# Side chains at the interface of a minibinder and a HAD family phosphatase

The target is a bacterial HAD family phosphatase.

Target sequence: MSQAPSAVVFDFGGVLVDWNPRYLYRKLLSNDAEVERFLSEVTTPEWNLEQDRGRPWSEAVATLTAQFPEHRELIVAYHERWAETIGGQIDGTVQILTELRDAGVALYGLTNWSAETFPIARERFEWLSWFKGIVVSGEEGLVKPDPRIYRVLEERYGVDLGRAVYIDDSPRNVVAASELGMTALHFTSPEELRHALGDLLP

Starting binder sequence: MESFAEAIEIAKRAVKRSRSRGQLGSLLSSLAQLLLEGAREEDKEKAAELLKEYAGLDDSEIEEVAKDENAAIEAARKIVKKFLSE

In silico complex, binder last:
């Protein structure tokens, strides 16, 4: 059957960490329609991805405030109150992570995350210390699904991509990992992940 | 991988290399989500072309892929089957 993997690599946001900017903006705006409009028109996913790529938050805030001066306080809040975008951990996935750690599986992380805000997660989630290495996009100047960021796992930690399982909730990140030879799993729920891992782990 | 067409081509290669039912299931769900997004807005013409070629869908069925997650899953199953037959 399948050969046991030598490592399991986790995405964090949407897999282990319940990250959603709506947790912040529901406190600041009157209703969900206004929240969705602000996130789609001002602090867009495309704008946020540039901080994941390494753009400093000072530049990110200045850029949007110049475009939307009427939204200055809301834009500044994304940075100054960034921790409020984290609702917590995704317990079912952390349970799976615990089982993998206890079984002696080598754990790595690969996350699209700002270098400036990732320390907040390190302080908050003790289980981040269980990882042998974590590749953070903001520290690398690269984001998933660029194949170069996956290769950092090989170059820095000696991970054999062809013998690694990769778990991510983004279809584009999953297919990119698969192209590189990883056994890539599309995360939709902890329950479905457990089933998929049961096929791969002894 | 920037374009819809690129993502689909990479998915095709990944399906062909699949080693387990779990990985194939993950690739199917990834493909279904890509098809839904492509048929809805991102690359309507290319999504339609792929759906016609690989899943044999007519225009009305393609419109259903943009509206209904189950239709996208069914289309993805047909496409995966076609990828594996090549």
């Amino acid at each position: 059957m399948s050969q046991a993997p030598s490592a399991v690599v986790f995405d964090f946001g949407g897999v282990l960490v319940d990250w959603n900017p709506r947790y912040l903006y529901r406190k600041l705006l009157s209703n969900d329609a206004e929240v969705e409009r602000f996130l789609s028109e001002v602090t867009t996913p495309e704008w946020n991805l540039e901080q994941d790529r390494g753009r400093p938050w000072s530049e990110a805030v200045a850029t949007l405030t110049a475009q939307f001066p009427e939204h200055r306080e809301l834009i500044v809040a994304y940075h100054e109150r960034w921790a409020e975008t984290i609702g917590g951990q995704i317990d079912g996935t952390v349970q799976i992570l615990t089982e993998l750690r206890d079984a002696g599986v080598a754990l790595y992380g690969l996350t699209n995350w700002s270098a400036e805000t990732f320390p907040i997660a390190r302080e908050r989630f003790e289980w981040l210390s269980w990882f042998k290495g974590i590749v953070v996009s903001g520290e690398e100047g690269l984001v998933k699904p660029d194949p170069r960021i996956y290769r950092v796992l090989e170059e820095r930690y000696g991970v054999d991509l062809g013998r690694a399982v990769y778990i991510d909730d983004s279809p584009r990140n999953v297919v990119a990992a698969s192209e590189l030879g990883m056994t890539a799993l599309h995360f939709t729920s902890p329950e479905e992940l457990r089933h998929a891992l049961g096929d791969l782990l002894p | 991988m920037e374009s819809f067409a690129e993502a689909i081509e990479i998915a095709k290669r990944a399906v062909k290399r699949s080693r387990s039912r779990g990985q194939l299931g993950s690739l199917l769900s990834s493909l279904a989500q890509l098809l839904l997004e492509g048929a809805r807005e991102e690359d309507k013409e290319k999504a339609a072309e792929l759906l016609k070629e690989y899943a044999g869908l007519d225009d009305s069925e393609i419109e259903e892929v943009a509206k209904d997650e189950n239709a996208a899953i069914e289309a993805a199953r047909k496409i995966v089957k076609k990828f594996l037959s090549e």

All structures and binding effects described here come from computational prediction, and none has been measured.

## Trial 1: Position 17

The mutation is R to M at position 17, in the binder's first helix, where the arginine forms a salt bridge with target E179. There is reason to expect that it makes binding much weaker.

The model can no longer place the binder reliably on the target. Methionine is long but uncharged, so the missing charge pair is the likely cause. The starting sequence remains the working design.

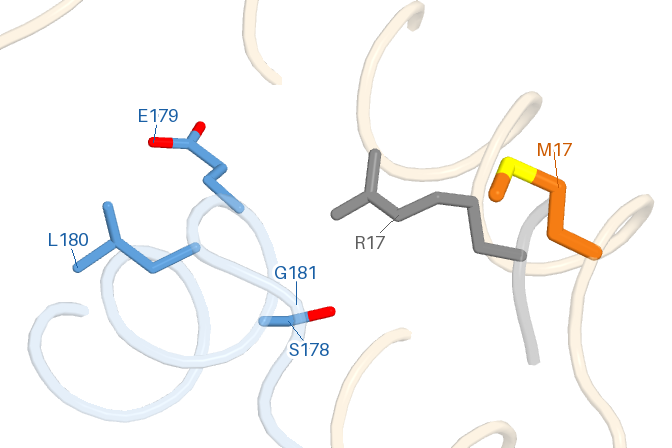
R to M at position 17 near target S178 and E179, with the old side chain gray, the new one orange and target residues blue. These views use one predicted model apiece and draw its polar contacts as dashes; the text goes by what most predictions agree on, which may be fewer bonds.

## Trial 2: Position 7

A to W at position 7 replaces a first-helix alanine that only grazes target R172 and V175. Probably, it leaves the binder holding the target more tightly.

The tryptophan lies against target P145, R172, V175 and A176. Binder A11 also gains contact with target V175, and binder E37 pairs with target R172. The broad indole ring appears to cover surface that a methyl group cannot reach. W7 joins the working design.

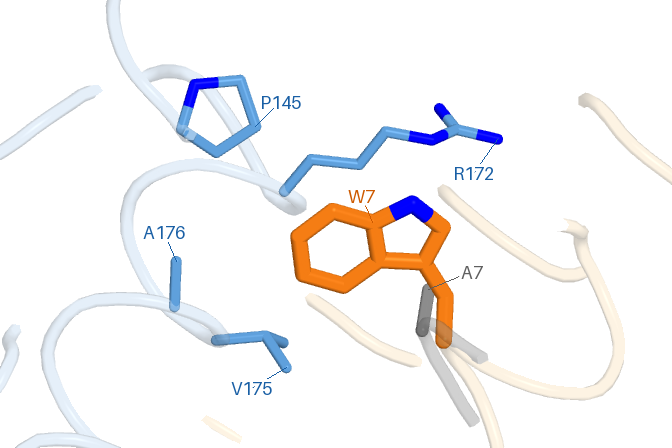
A to W at position 7, with target P145, R172, V175 and A176.

## Trial 3: Positions 17 and 22

This trial combines R to E at position 17 with G to N at position 22. In the working design, binder R17 hydrogen-bonds to the backbone of target S178, while binder G22, in the second helix, brushes target L185. Once both mutations are in the sequence, affinity is expected to be much lower.

No dependable bound arrangement emerges. Glutamate may repel target E179, and asparagine may crowd a spot suited to glycine, but their effects cannot be separated. Neither is kept.

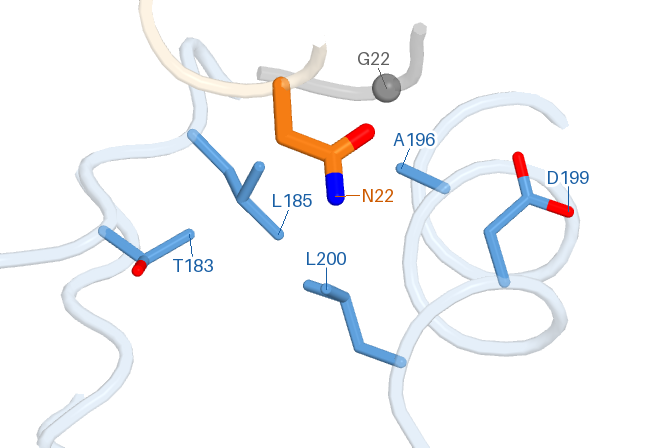
G to N at position 22, with target L185, A196 and D199.

## Trial 4: Position 34

L to Y at position 34 alters a second-helix leucine that rests against target P171 and R172. As a result of the mutation, predicted affinity decreases sharply.

The modelled complex is too uncertain to supply new contacts. Tyrosine's longer, rigid ring and polar hydroxyl may fit poorly where leucine sits. The working design keeps L34.

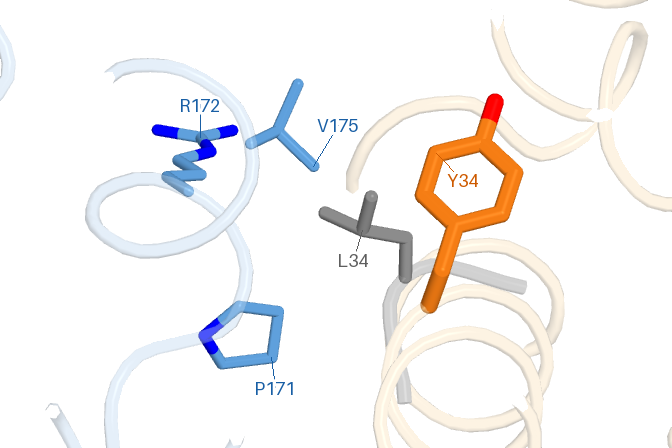
L to Y at position 34, with target P171, R172 and V175.

## Trial 5: Positions 25 and 30

The second helix receives G to K at position 25 and S to A at position 30. The glycine has no lasting contact with the target, and the serine sits against target P171. Compared with the working design, the pair is predicted to enhance affinity greatly.

Binder K25 forms a salt bridge with target E192. Binder A30 nestles against target P171, V174 and H186, and its backbone hydrogen-bonds to that histidine. The added charge pair and the nonpolar fit could both help, as could the greater helix preference of both new residues. Neither mutation can be credited alone, and both are carried forward.

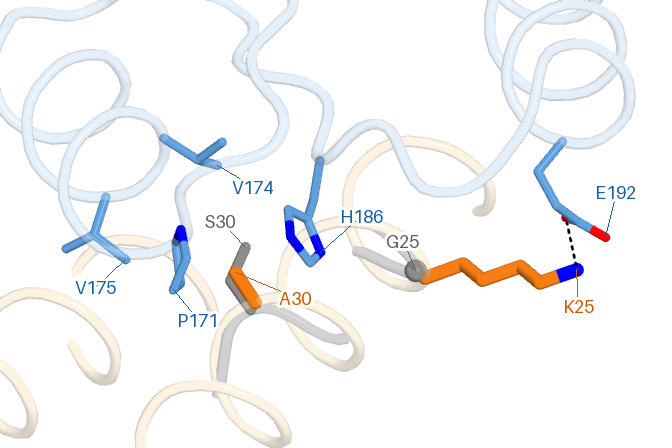
G to K at position 25 and S to A at position 30, with target P171, V174, H186 and E192.

## Trial 6: Position 29

S to R at position 29 replaces a second-helix serine that touches target H186 and hydrogen-bonds to it. There is reason to expect that this makes binding far weaker.

The arginine bonds to the backbone of target H186 and pairs with target E192, while binder K25 loses its own bridge to that glutamate. Binder A30 and Q33 lose packing against target V174 and H186, respectively. The long side chain seems to win its contacts at its neighbors' expense. S29 stays in the working design.

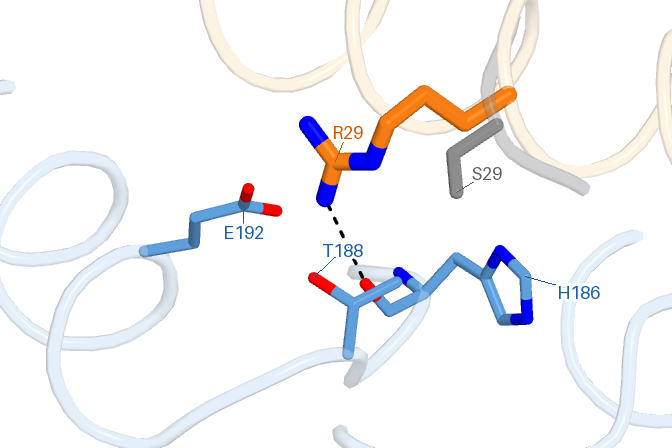
S to R at position 29, with target H186, T188 and E192.

## Trial 7: Positions 17 and 26

Here R to L at position 17 accompanies S to Q at position 26. The arginine currently pairs with target E179. The serine, in the second helix, lies against target L185 and H186 and hydrogen-bonds to the latter's backbone. Probably, these mutations leave the binder attached much less tightly.

Leucine finds no stable partner, and glutamine keeps the backbone bond but loses the packing against target H186. Binder W7 also loses contact with target A176, and binder A30 its bond to target H186. Losing the arginine plausibly matters, as in trial 1, though glutamine may add to the cost. Both mutations are dropped.

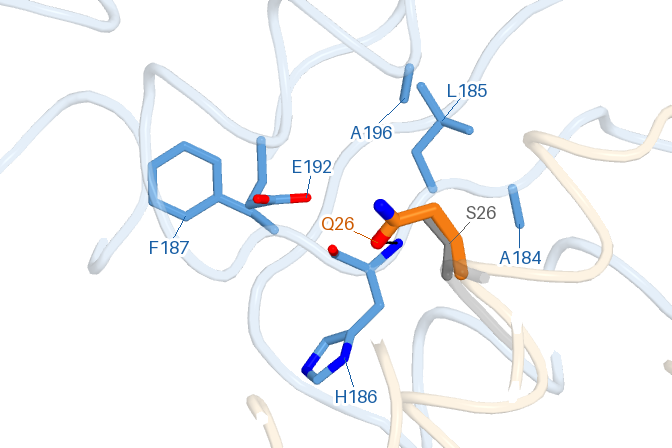
S to Q at position 26, with target A184, L185 and H186.

## Trial 8: Position 26

S to N at position 26 changes only that serine beside target L185 and H186. As a result, computed affinity decreases.

Like glutamine, asparagine retains the contact with target L185 and the backbone bond, but no longer rests against target H186. Both amides may be too bulky to sit as closely as serine, so preserving a hydrogen bond need not preserve the fit. The serine is retained.

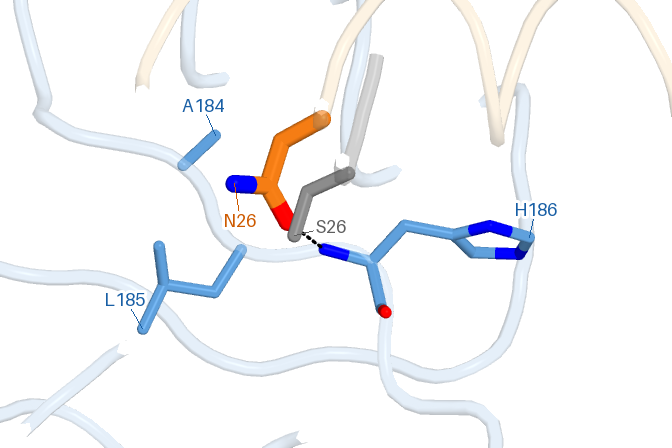
S to N at position 26, with target A184, L185 and H186.

## Trial 9: Position 10

I to F at position 10 exchanges a first-helix isoleucine that contacts target V175 and E179. Once phenylalanine is in the sequence, affinity is predicted to be higher.

The ring touches the same two residues. Elsewhere, binder Q23 gains a hydrogen bond to the backbone of target A184 and packing against target L185, while binder A11, S29 and A30 lose packing against target V175, H186 and V174, respectively. The larger ring may reseat the binder, but these mixed changes do not clearly explain the gain. F10 enters the working design.

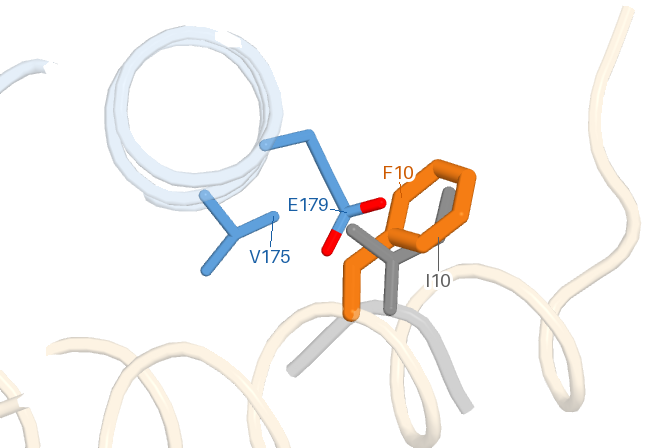
I to F at position 10, with target V175 and E179.

## Trial 10: Positions 4 and 21

The mutations are F to Q at position 4, in the first helix, and R to F at position 21, in the second. The old residues make only glancing contact with target R172 and D199, respectively. Relative to the working design, the pair is predicted to reduce affinity substantially.

Glutamine makes no persistent contact, and the new phenylalanine just skims target D199. Binder Q23 loses its bond to target A184, and binder E42 its salt bridge with target R172. Peripheral residues may help position others, although either mutation could be responsible. Neither is adopted.

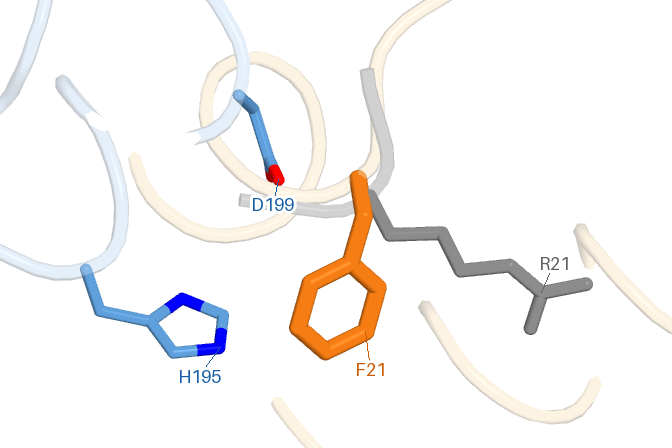
R to F at position 21, with target H195 and D199.

## Trial 11: Positions 19 and 27

R to H at position 19 comes with L to Y at position 27. The arginine, in the loop between the first two helices, hydrogen-bonds to target T183 and the backbone of target G162. The second-helix leucine scarcely reaches target V174 and A184. There is reason to expect that together the mutations make binding much weaker.

Tyrosine presses against target V174, S178 and A184 and bonds to the A184 backbone. Histidine, however, keeps neither loop bond, and binder Q23 loses its hold on target A184 and L185. These losses may outweigh the added packing, which also involves binder Q23, S26 and Q33. The working design is unchanged.

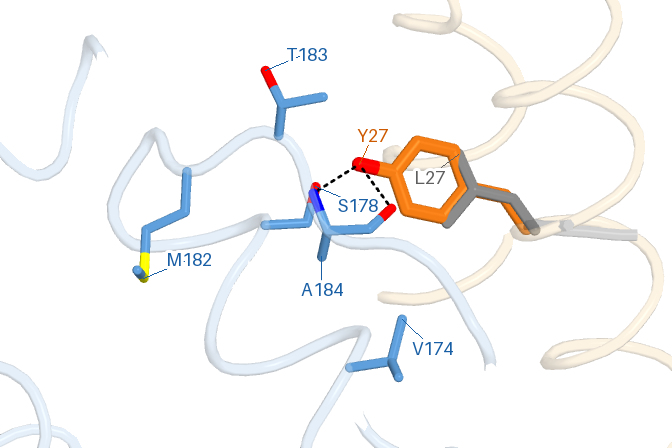
L to Y at position 27, with target V174, S178 and A184.

## Trial 12: Position 4

F to D at position 4 replaces only the phenylalanine that grazes target R172. As a result, modelled affinity falls steeply.

Despite its charge, aspartate forms no lasting pair with that arginine. Binder Q23 gains contact with target T183, but the bridge from binder E42 to target R172 disappears, as in trial 10. The phenylalanine may support the binder's own structure in a way that polar residues cannot, and it stays.

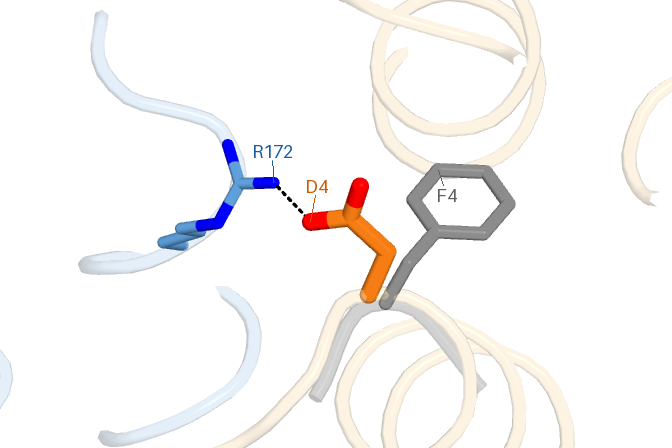
F to D at position 4, with target R172.

## Trial 13: Position 29

S to E at position 29 replaces the serine that hydrogen-bonds to target H186. With glutamate in the sequence, affinity is expected to be lower.

The hydrogen bond is gone, and the new negative charge lies near target E192, which probably repels it. Since arginine also fares poorly here, the position seems to favor a small polar group over a long side chain of either charge. The mutation is not kept.

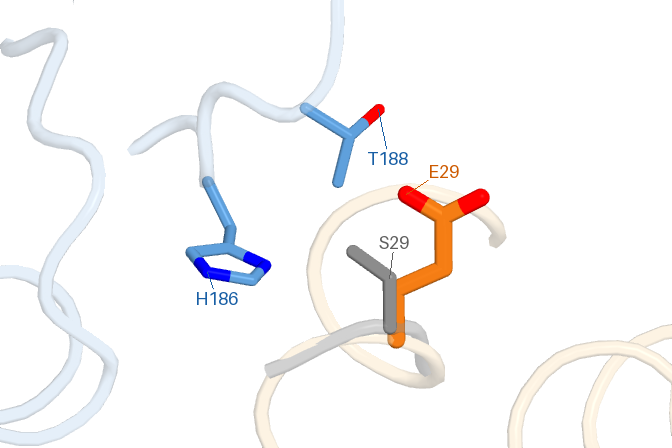
S to E at position 29, with target H186 and T188.

## Trial 14: Position 13

R to E at position 13 reverses the charge of a first-helix residue that forms a salt bridge with target E179. Compared with the working design, this is predicted to reduce affinity.

The new glutamate hardly meets target E179, and binder W7 loses contact with target A176. The broken bridge is a likely cause, perhaps compounded by repulsion. The arginine remains.

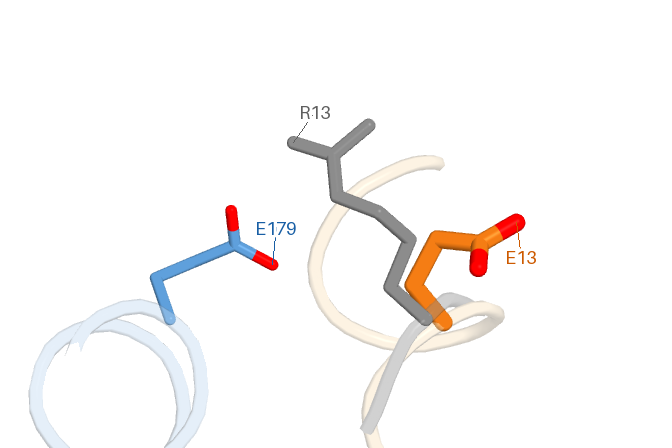
R to E at position 13, with target E179.

## Trial 15: Position 13

R to Q at position 13 puts a neutral amide in place of the same partner of target E179. Probably, it leaves the binder holding the target less tightly.

Glutamine, too, makes only marginal contact with that glutamate. Because neutral and acidic replacements both fall short, loss of the salt bridge is a simpler explanation than repulsion. The working design keeps R13.

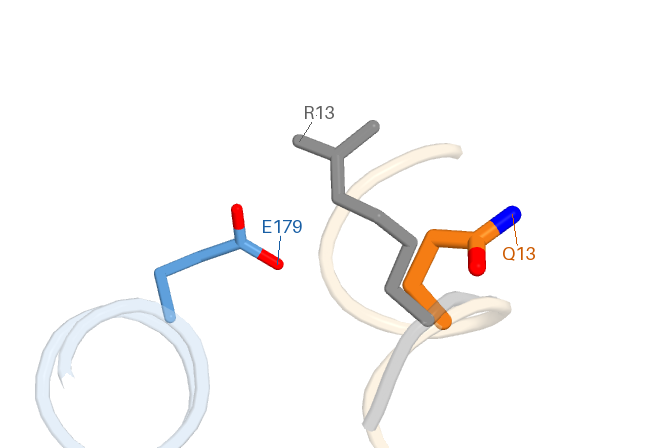
R to Q at position 13, with target E179.

## What the predictions favor

The best design overall has this sequence: MESFAEWIEFAKRAVKRSRSRGQLKSLLSALAQLLLEGAREEDKEKAAELLKEYAGLDDSEIEEVAKDENAAIEAARKIVKKFLSE

It carries W7, F10, K25 and A30, and is predicted to bind far more tightly than the start, with a confidently modelled interface.

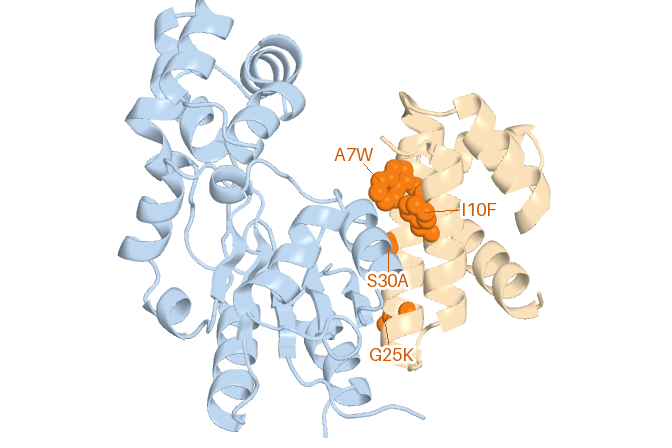
The final complex, with the target pale blue, the binder pale orange and side chains that differ from the start as orange spheres.

The predictions favor nonpolar cover for the target surface around P171 and V175, with size matched to each site: aromatic rings at binder positions 7 and 10, leucine at 34, and alanine at 30, which is tested only alongside lysine at 25. Near target L185 and H186, they favor small hydrogen-bonding serines at binder positions 26 and 29.

Complementary charges surround this packing. Binder R13 and K25 pair with target E179 and E192, respectively, and binder E37 and E42 pair with target R172. Binder R19, G22 and Q23 add hydrogen bonds. Arginine at binder position 17 and phenylalanine at 4 are also preferred, although neither is a main contact in the final model.

The changes to avoid, by these predictions, are removing positive charge near target E179, enlarging the two serines, putting tyrosine at binder position 34, and making binder position 4 acidic. New contacts are also a poor bargain when they displace existing salt bridges or hydrogen bonds.